# Fitting a nanobody to a helical site on a Nif11 family protein

A surface that mixes greasy side chains with charged ones poses an awkward problem: a binder has to cover the nonpolar parts without stranding a charge away from water. The target here, a Nif11 family protein from an unclassified Sphingomonas (possibly just one domain of it), offered such a surface, mostly on helices. All structures and outcomes below came from structure prediction, and no binding was measured.

Target sequence: MSLANALRFLEQLERDSVLRSELAQLAGTTDLSRVAGFASDHGFPCVAPELRQAWRKRRMLQAAVEHAARIQANKPIA

Starting nanobody: QVQLVESGGGLVQAGGSLRLSCAASGSFFIIFESGWYRQAPGKQRELVAAIDDEGSLKYADSVKGRFTLSRDNAKNTVYLQMNSLKPEDTAVYYCNVQTLKSYWGQGTQVTVSS

Here is the predicted structure of the unmutated complex.
């Protein structure tokens, strides 16, 4: 179990539509403990606090990237 | 994609109450945080209330004691109960749902007349 596994899980969710579809069928997707169980069953052993921390880190990185892109290109973010 | 359906806004007299709803739906939801922001004309958008996945609540100081945020996890819906409304609460209220991305509702007008 680790923060690194939680980060990899969130990255995989962005690029793997089958994984997203399977997660979307999980009742209580607002319950991070259940989401962590799902991630662990799919090869990303982690716990809910690690998922939350990973999400916060990704938000910070995404905000920094979007800021830099906005300054350079002044384009809408898709 | 996540879609947000907002409802419950309108016109109300000072001292009155409104209840806003925001239902999240779509094919991809880990909801880390959800809540409400508002923006009055000529002002920056400000947080009103938010709830995270652990149920931890935060409120703007100007609404504490008057507004209550609650969540129905089975429906992926958050509610904002707004009591003791003041003309200063007049704004467009936006639902915000944070998954891997941040999603915003279209906004619902709340107008409090004196």
């Amino acid at each position: 179990m680790s923060l690194a596994n939680a980060l990899r899980f969130l990255e995989q969710l962005e690029r793997d539509s089958v994984l997203r579809s399977e997660l979307a069928q999980l009742a209580g997707t607002t319950d991070l403990s259940r989401v962590a169980g799902f991630a662990s069953d799919h090869g990303f052993p982690c716990v809910a606090p690690e998922l939350r921390q990973a999400w916060r880190k990704r938000r910070m990185l995404q905000a920094a990237v979007e800021h830099a892109a906005r300054i350079q290109a002044n384009k809408p973010i898709a | 994609q996540v879609q947000l359906v907002e409802s419950g806004g309108g016109l109300v007299q000072a001292g009155g109450s409104l209840r806003l709803s925001c239902a999240a739906s779509g094919s991809f939801f880990i909801i880390f945080e959800s809540g409400w922001y508002r923006q009055a004309p000529g002002k920056q958008r400000e947080l009103v209330a938010a709830i995270d996945d652990e149920g931890s609540l935060k409120y703007a100081d100007s609404v504490k004691g008057r507004f209550t945020l609650s969540r129905d996890n089975a429906k992926n819906t958050v509610y904002l109960q707004m009591n003791s409304l003041k003309p200063e609460d007049t704004a467009v209220y936006y639902c915000n749902v944070q998954t891997l991305k941040s999603y915003w509702g279209q906004g619902t007008q709340v107008t409090v007349s004196s």

Residues are numbered sequentially along each chain, not by an antibody scheme. In the starting model, the binder's CDR1 lay against target Leu23, Thr30, Leu32, Val35, Arg52 and Trp55. CDR2 formed salt bridges with target Arg52, and CDR3 reached target Leu10, Leu13, Trp55 and Arg59. Every change below was made in the binder, and each mutant was compared with the current lead, initially the starting nanobody.

## Phe28→Ser + Glu54→Gln + Leu100→Ile

This mutant was predicted to be affinity-neutral, so the lead stood. In CDR1, Ser28 touched target Ala24 and hydrogen-bonded to the backbone of target Leu26, where Phe28 had made no steady contact. In CDR2, Gln54 still rested against target Arg52 but gave up the salt bridge. In CDR3, Ile100 kept target Leu13 and traded Leu10 for Glu14. Gains and losses may have cancelled.

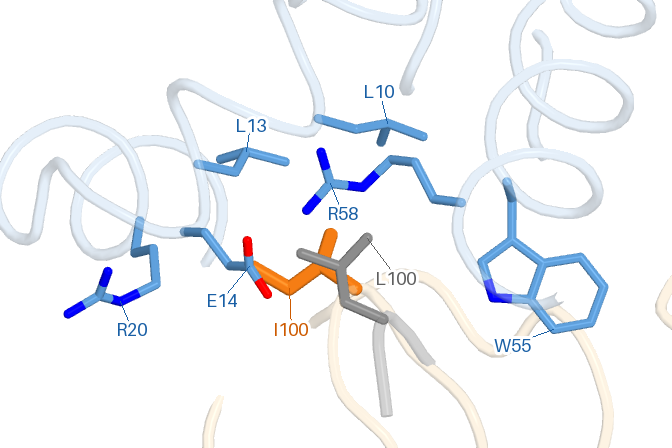
Leu100→Ile, with the old side chain gray, the new one orange, and target residues including Leu10, Leu13 and Glu14 blue. Dashes in these pictures mark polar contacts in a single prediction; the text counts only contacts that most of the models share.

## Phe28→Ile

Engineered into the current lead, Phe28→Ile tightened predicted binding and was carried forward. Ile28 only grazed target Ala24 and Thr29, which hardly explains the gain. Nearby, binder Ile30 moved from target Leu23 to Leu32, while binder Leu100 picked up target Glu14. Replacing an idle aromatic ring may have let the loop settle differently.

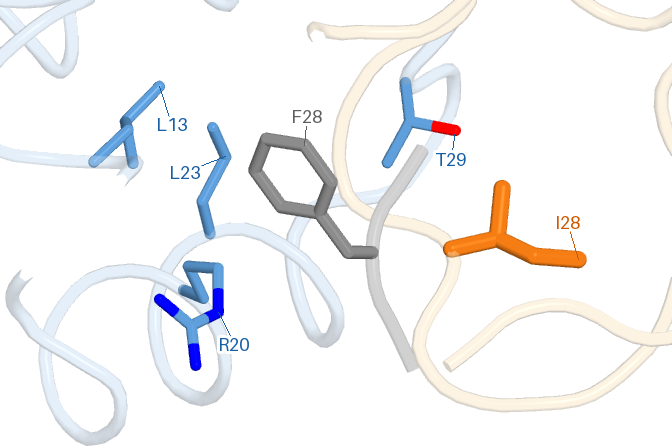
Phe28→Ile near target Leu13, Arg20, Leu23 and Thr29.

## Gln98→Ile

With Gln98→Ile, predicted binding worsened sharply. Gln98, in CDR3, had leaned on target Trp55. Ile98 kept that contact and added target Arg59, and binder Asp52 gained a salt bridge to target Arg56, but binder Phe32 lost target Leu10. Isoleucine cannot hydrogen-bond through its side chain and may have been a poor neighbor for an arginine, though the contacts alone don't account for so large a drop.

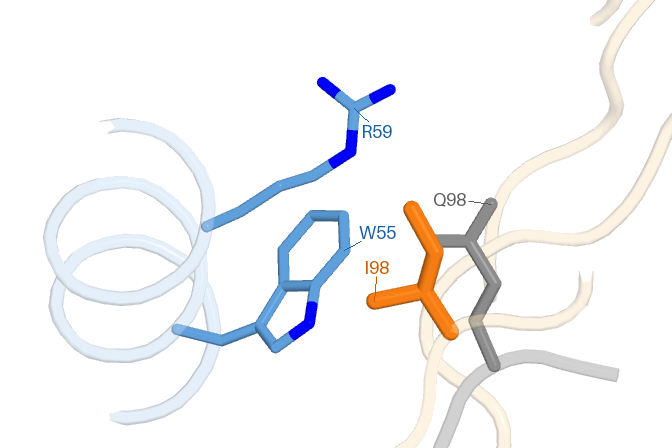
Gln98→Ile beside target Trp55 and Arg59.

## Phe29→Lys + Ile30→Phe + Phe32→His

This mutant came out as probably far looser than the current lead, and the model could not place it reliably. Three nonpolar CDR1 residues changed at once. Phe29 had covered target Leu13, Arg20, Leu23 and Ala24; Ile30 had met target Leu32 and Val35; and Phe32 had sat among target Leu10, Leu32 and Trp55. A positive charge near Arg20, extra bulk and a more polar ring were all plausible liabilities.

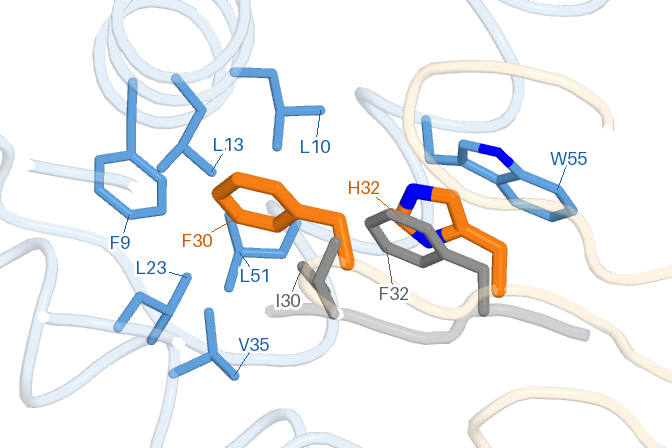
Ile30→Phe + Phe32→His, laid onto the earlier design's pose, with target Leu10, Leu23, Val35 and Trp55.

## Phe32→Leu + Leu100→Gln

For this pair, predicted binding went down steeply, leaving no trustworthy complex. Binder Phe32 and Leu100 had both touched target Leu10, with Leu100 also reaching Leu13 and Glu14. Losing the ring and adding a polar amide may each have weakened this nonpolar cluster.

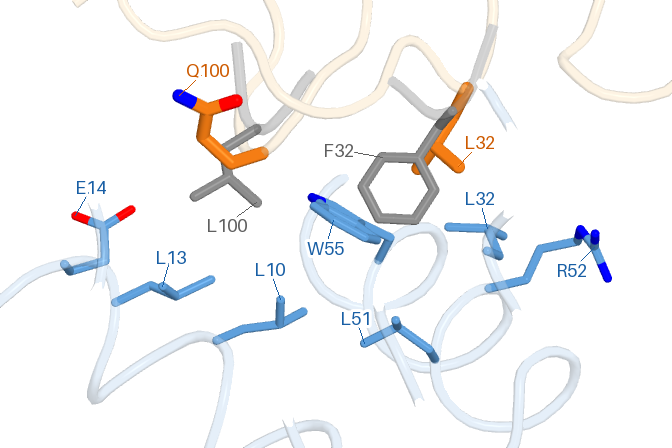
Leu100→Gln + Phe32→Leu among target Leu10, Leu13, Leu32 and Trp55.

## Phe32→Trp + Asp53→Ala

In the modelled complex, this combination was strongly affinity-reducing, with no dependable binding geometry. Tryptophan needed more room than Phe32 had occupied among target Leu10, Leu32 and Trp55. Alanine removed the CDR2 carboxylate that had paired with target Arg52. This mutant could not separate the two effects.

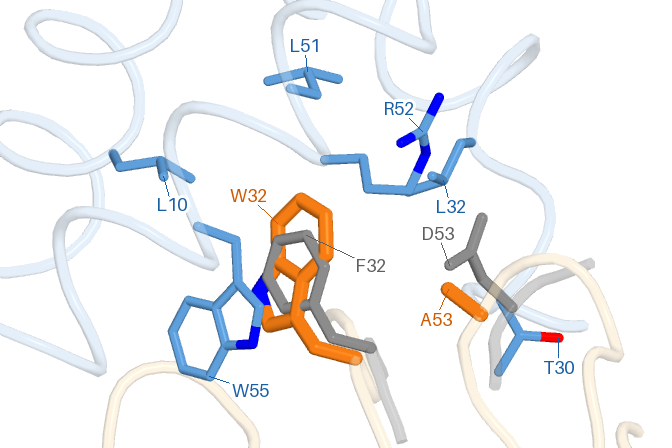
Phe32→Trp + Asp53→Ala with target Leu10, Leu32, Arg52 and Trp55.

## Phe29→Asp + Phe32→Val

Introduced into the current lead, these changes greatly loosened predicted binding, and no clear arrangement emerged. Aspartate brought a charge to where Phe29 had covered target Leu13, Leu23 and Ala24, a likely desolvation cost even with target Arg20 nearby. Valine was probably too short to span the space Phe32 had filled.

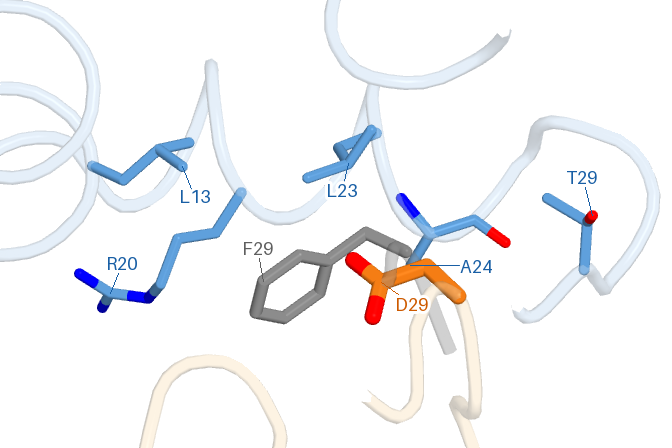
Phe29→Asp near target Leu13, Arg20, Leu23 and Ala24.

## Leu100→Arg

With Leu100→Arg alone, predicted binding deteriorated badly and the binder's placement became uncertain. Arginine might seem a natural partner for target Glu14, but Leu100 had also lain against target Leu10 and Leu13. A long, charged side chain presumably could not replace that nonpolar contact.

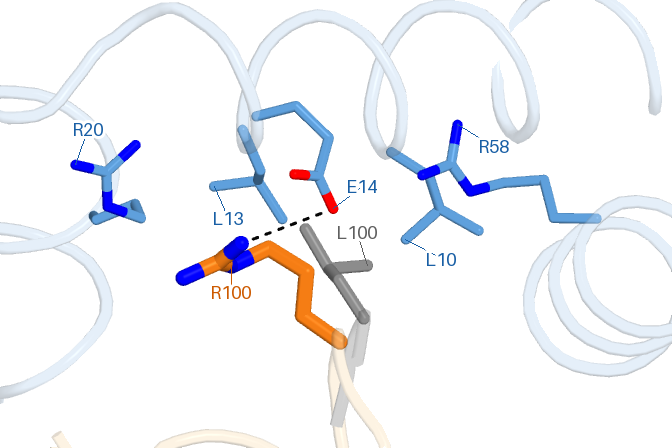
Leu100→Arg with target Leu10, Leu13, Glu14, Arg20 and Arg58.

## Ile28→Asn + Ile31→Val + Phe32→Trp

This mutant was probably much looser than the current lead, according to the model. Asn28 brushed target Ala24 and Thr29 as isoleucine had, while the shorter Val31 lost target Thr30. Trp32 kept target Leu32 and Trp55 but exchanged Leu10 for Leu51 and Arg52. Binder Phe29 also let go of target Leu13 and Ala24, and binder Ile30 of target Leu32. The larger ring may have displaced CDR1, although it was not tested alone.

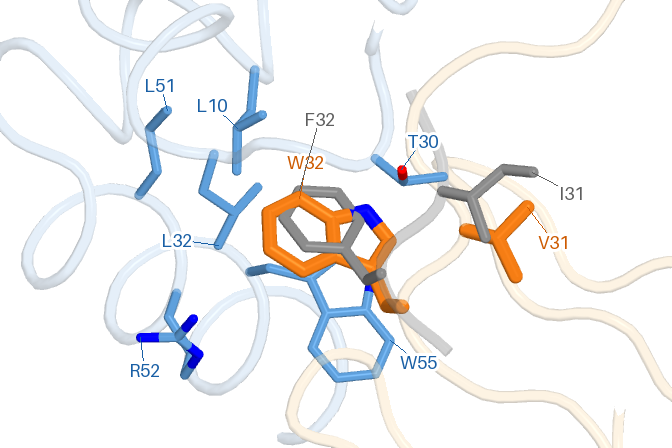
Phe32→Trp + Ile31→Val with target Leu10, Thr30, Leu32, Leu51, Arg52 and Trp55.

## Gln98→Glu + Lys101→His

Here predicted binding went up, and both CDR3 changes entered the lead. Glu98 kept glutamine's contact with target Trp55 and added a salt bridge to target Arg59, supplying a complementary charge with almost no change in shape. Lys101 had made no steady contact, whereas His101 lay against target Glu14 and hydrogen-bonded to it. Either change, or both, could have produced the gain.

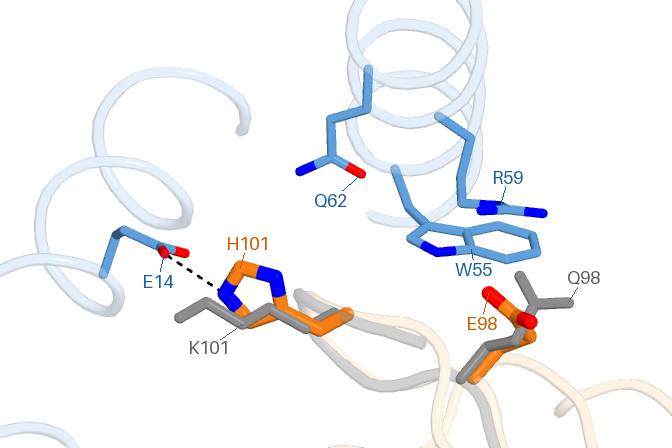
Gln98→Glu + Lys101→His with target Glu14, Trp55, Arg59 and Gln62.

## Ile28→Leu + Ile30→Ala + Phe32→Asp

This trio was computed to be severely affinity-reducing, and gave no credible complex. Ile28 had been peripheral, so leucine looked the mildest change. Alanine shortened the side chain facing target Leu32 and Val35, and aspartate put a carboxylate among target Leu10, Leu32 and Trp55, where shedding its water would probably be costly.

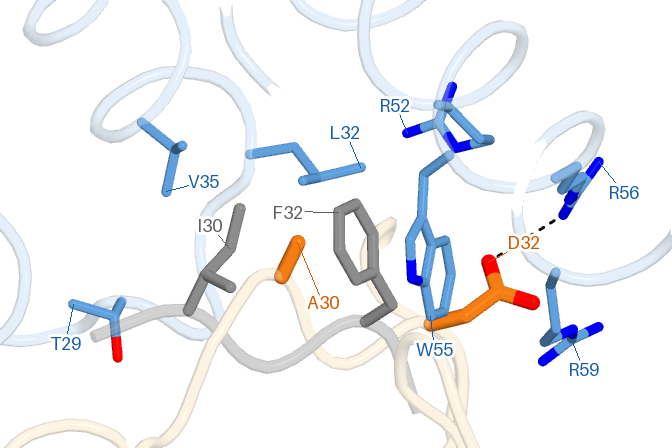
Phe32→Asp + Ile30→Ala with target Leu32, Val35, Arg52 and Trp55.

## Ile28→Tyr + Glu98→Asp + Leu100→Val

Built into the current lead, these changes loosened predicted binding drastically, with no reliable placement. Tyrosine returned an aromatic ring to the spot by target Ala24 and Thr29. Aspartate kept Glu98's charge but shortened its reach toward target Arg59, and valine trimmed the side chain on target Leu10 and Leu13. Which change mattered was unresolved.

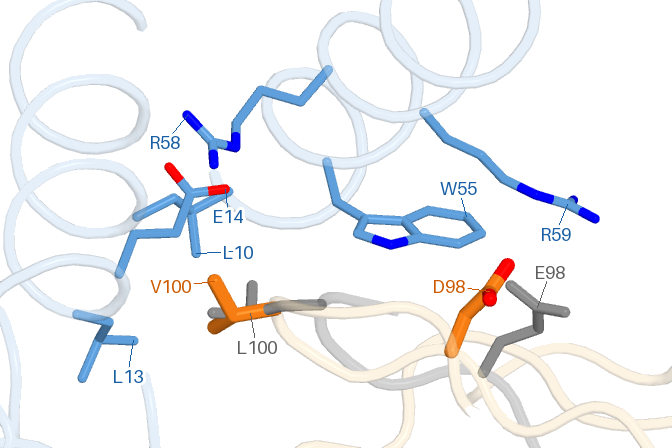
Leu100→Val + Glu98→Asp with target Leu10, Leu13, Trp55 and Arg59.

## Phe32→Ile

With Phe32→Ile, predicted binding worsened greatly, and the model found no convincing fit. This single change showed that hydrophobicity was not enough at this position. A branched aliphatic side chain apparently could not stand in for a flat ring between target Leu10, Leu32 and Trp55.

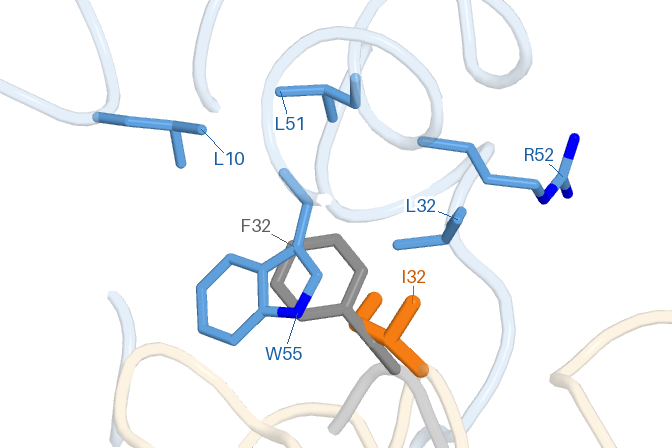
Phe32→Ile among target Leu10, Leu32, Leu51, Arg52 and Trp55.

## Phe32→Tyr + Glu54→Pro

This pair was predicted to be probably far looser than the current lead, with the complex poorly defined. Tyrosine added a hydroxyl to the ring that had sat among target Leu10, Leu32 and Trp55. Proline removed Glu54's salt bridge to target Arg52 and would have constrained the CDR2 backbone. Either could have been responsible.

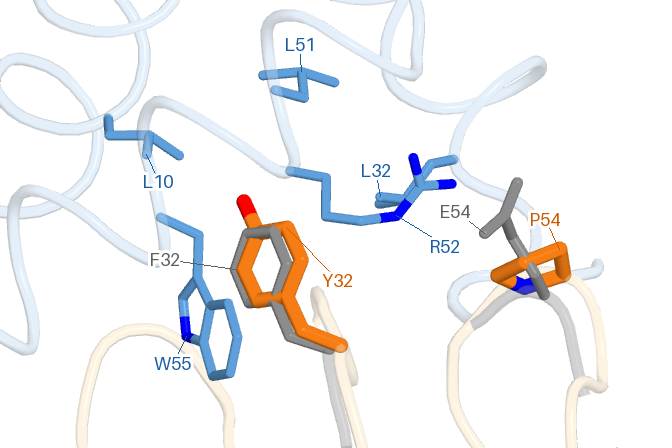
Phe32→Tyr + Glu54→Pro with target Leu10, Leu32, Arg52 and Trp55.

## Phe29→Ala + Ile30→Val + Leu100→Val

For this mutant, predicted binding went up, making it the current lead. All three side chains shrank but stayed nonpolar. Ala29 kept target Arg20, Leu23 and Ala24 while losing Leu13; Val30 kept target Val35 while losing Leu32; and Val100 touched target Leu10, Leu13 and Glu14.

Elsewhere, binder Ile28 settled on target Thr29, binder Asp52 paired with target Arg56, and binder His101 switched its hydrogen bond to the backbone of target Glu14. Less bulk may have let the loops seat more closely, though no one change can be credited. Valine at 100 was evidently acceptable in this setting, despite its earlier appearance in a much weaker-ranked mutant.

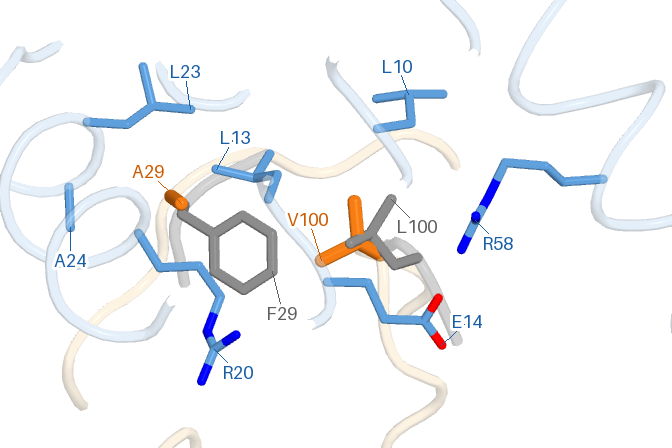
Phe29→Ala + Leu100→Val with target Leu10, Leu13, Glu14, Arg20, Leu23 and Ala24.

## Asp52→Thr + Asp53→Ala + His101→Arg

This combination was modelled as affinity-neutral and was not kept. Thr52 lost the salt bridge to target Arg56, and Ala53 lost the one to target Arg52, resting instead on target Thr30 and Leu32. Arg101 kept the backbone hydrogen bond to target Glu14 but sat near the like charge of target Arg20. Binder Glu33 also lost its salt bridge to target Arg59.

New contacts from binder Phe32 to target Leu51 and Arg52 may have compensated. The result hinted that the earlier Phe32→Trp + Asp53→Ala mutant had suffered mainly from its tryptophan.

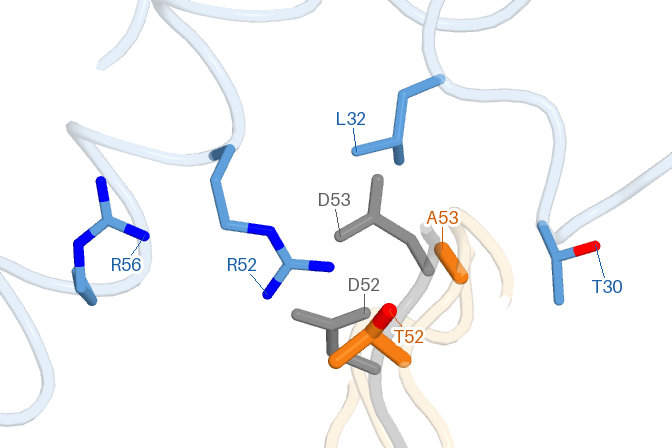
Asp53→Ala + Asp52→Thr with target Thr30, Leu32, Arg52 and Arg56.

## Phe32→Tyr

Placed alone in the current lead, Phe32→Tyr greatly loosened predicted binding and left no well-defined complex. One hydroxyl was enough, without any proline in CDR2. The space bounded by target Leu10, Leu32 and Trp55 probably offered it neither room nor a hydrogen-bonding partner.

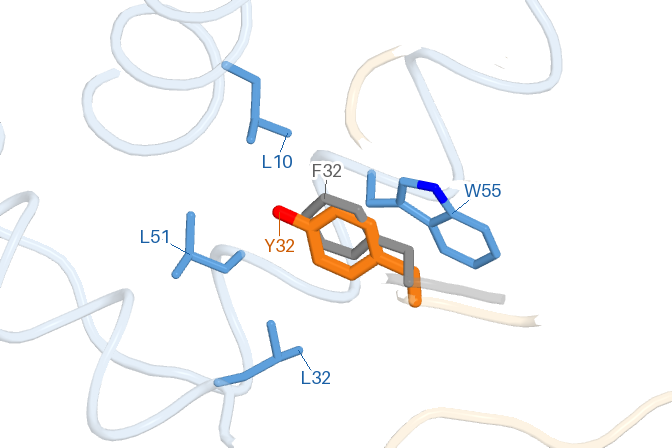
Phe32→Tyr among target Leu10, Leu32, Leu51 and Trp55.

## Val100→Thr

With Val100→Thr, predicted binding fell steeply. Threonine has nearly valine's shape, with a hydroxyl replacing one methyl, yet it kept only target Leu13 and lost Leu10 and Glu14. Binder Ile28 also lost target Thr29, binder Ala29 lost target Arg20, and binder His101 lost its hydrogen bond to target Glu14. With size essentially unchanged, polarity was the likely cause.

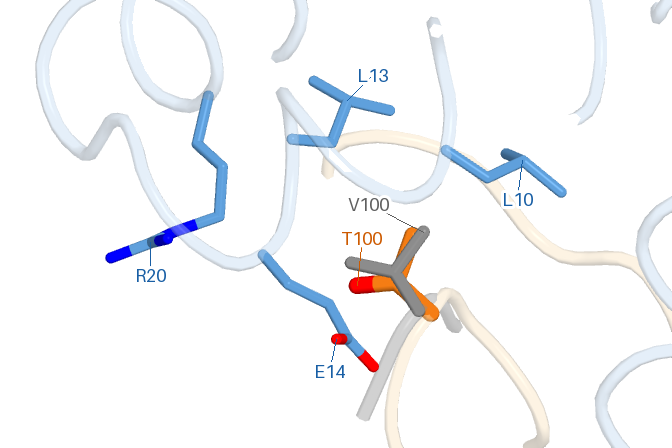
Val100→Thr beside target Leu10, Leu13, Glu14 and Arg20.

## The final design and what this target wants

The best design overall carried Phe28→Ile + Phe29→Ala + Ile30→Val + Gln98→Glu + Leu100→Val + Lys101→His. It was predicted to bind far better than the starting nanobody, with a confidently modelled interface.

Final sequence: QVQLVESGGGLVQAGGSLRLSCAASGSIAVIFESGWYRQAPGKQRELVAAIDDEGSLKYADSVKGRFTLSRDNAKNTVYLQMNSLKPEDTAVYYCNVETVHSYWGQGTQVTVSS

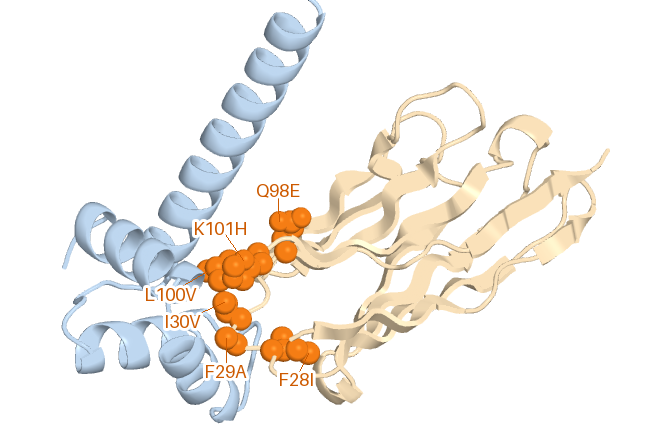
The whole final complex, with the target pale blue, the binder pale orange, and side chains that differ from the start as orange spheres.

The predictions favored two nonpolar anchors. Binder position 32 wanted phenylalanine against target Leu10, Leu32 and Trp55: every mutant replacing it fared far worse, including isoleucine and tyrosine on their own. Binder position 100 wanted an aliphatic side chain against target Leu10 and Leu13. Leucine and valine served, and isoleucine was tolerated in one combination.

Around these anchors, the models favored isoleucine at binder position 28 and, in combination, small nonpolar residues at 29 and 30, facing target Leu23, Ala24 and Val35. They also favored Glu98 on target Trp55 together with His101 on target Glu14. Acidic binder residues met the target's arginines, with Asp53 and Glu54 on Arg52, Asp52 on Arg56, and Glu33 rather than Glu98 on Arg59 in the final model. Several of these salt bridges looked negotiable, since mutants lacking them held level.

The predictions argued most clearly against altering binder Phe32, putting a polar or charged side chain at 100, or using isoleucine at 98. Charges at 29 also looked risky, although they were only tried alongside a change at 32.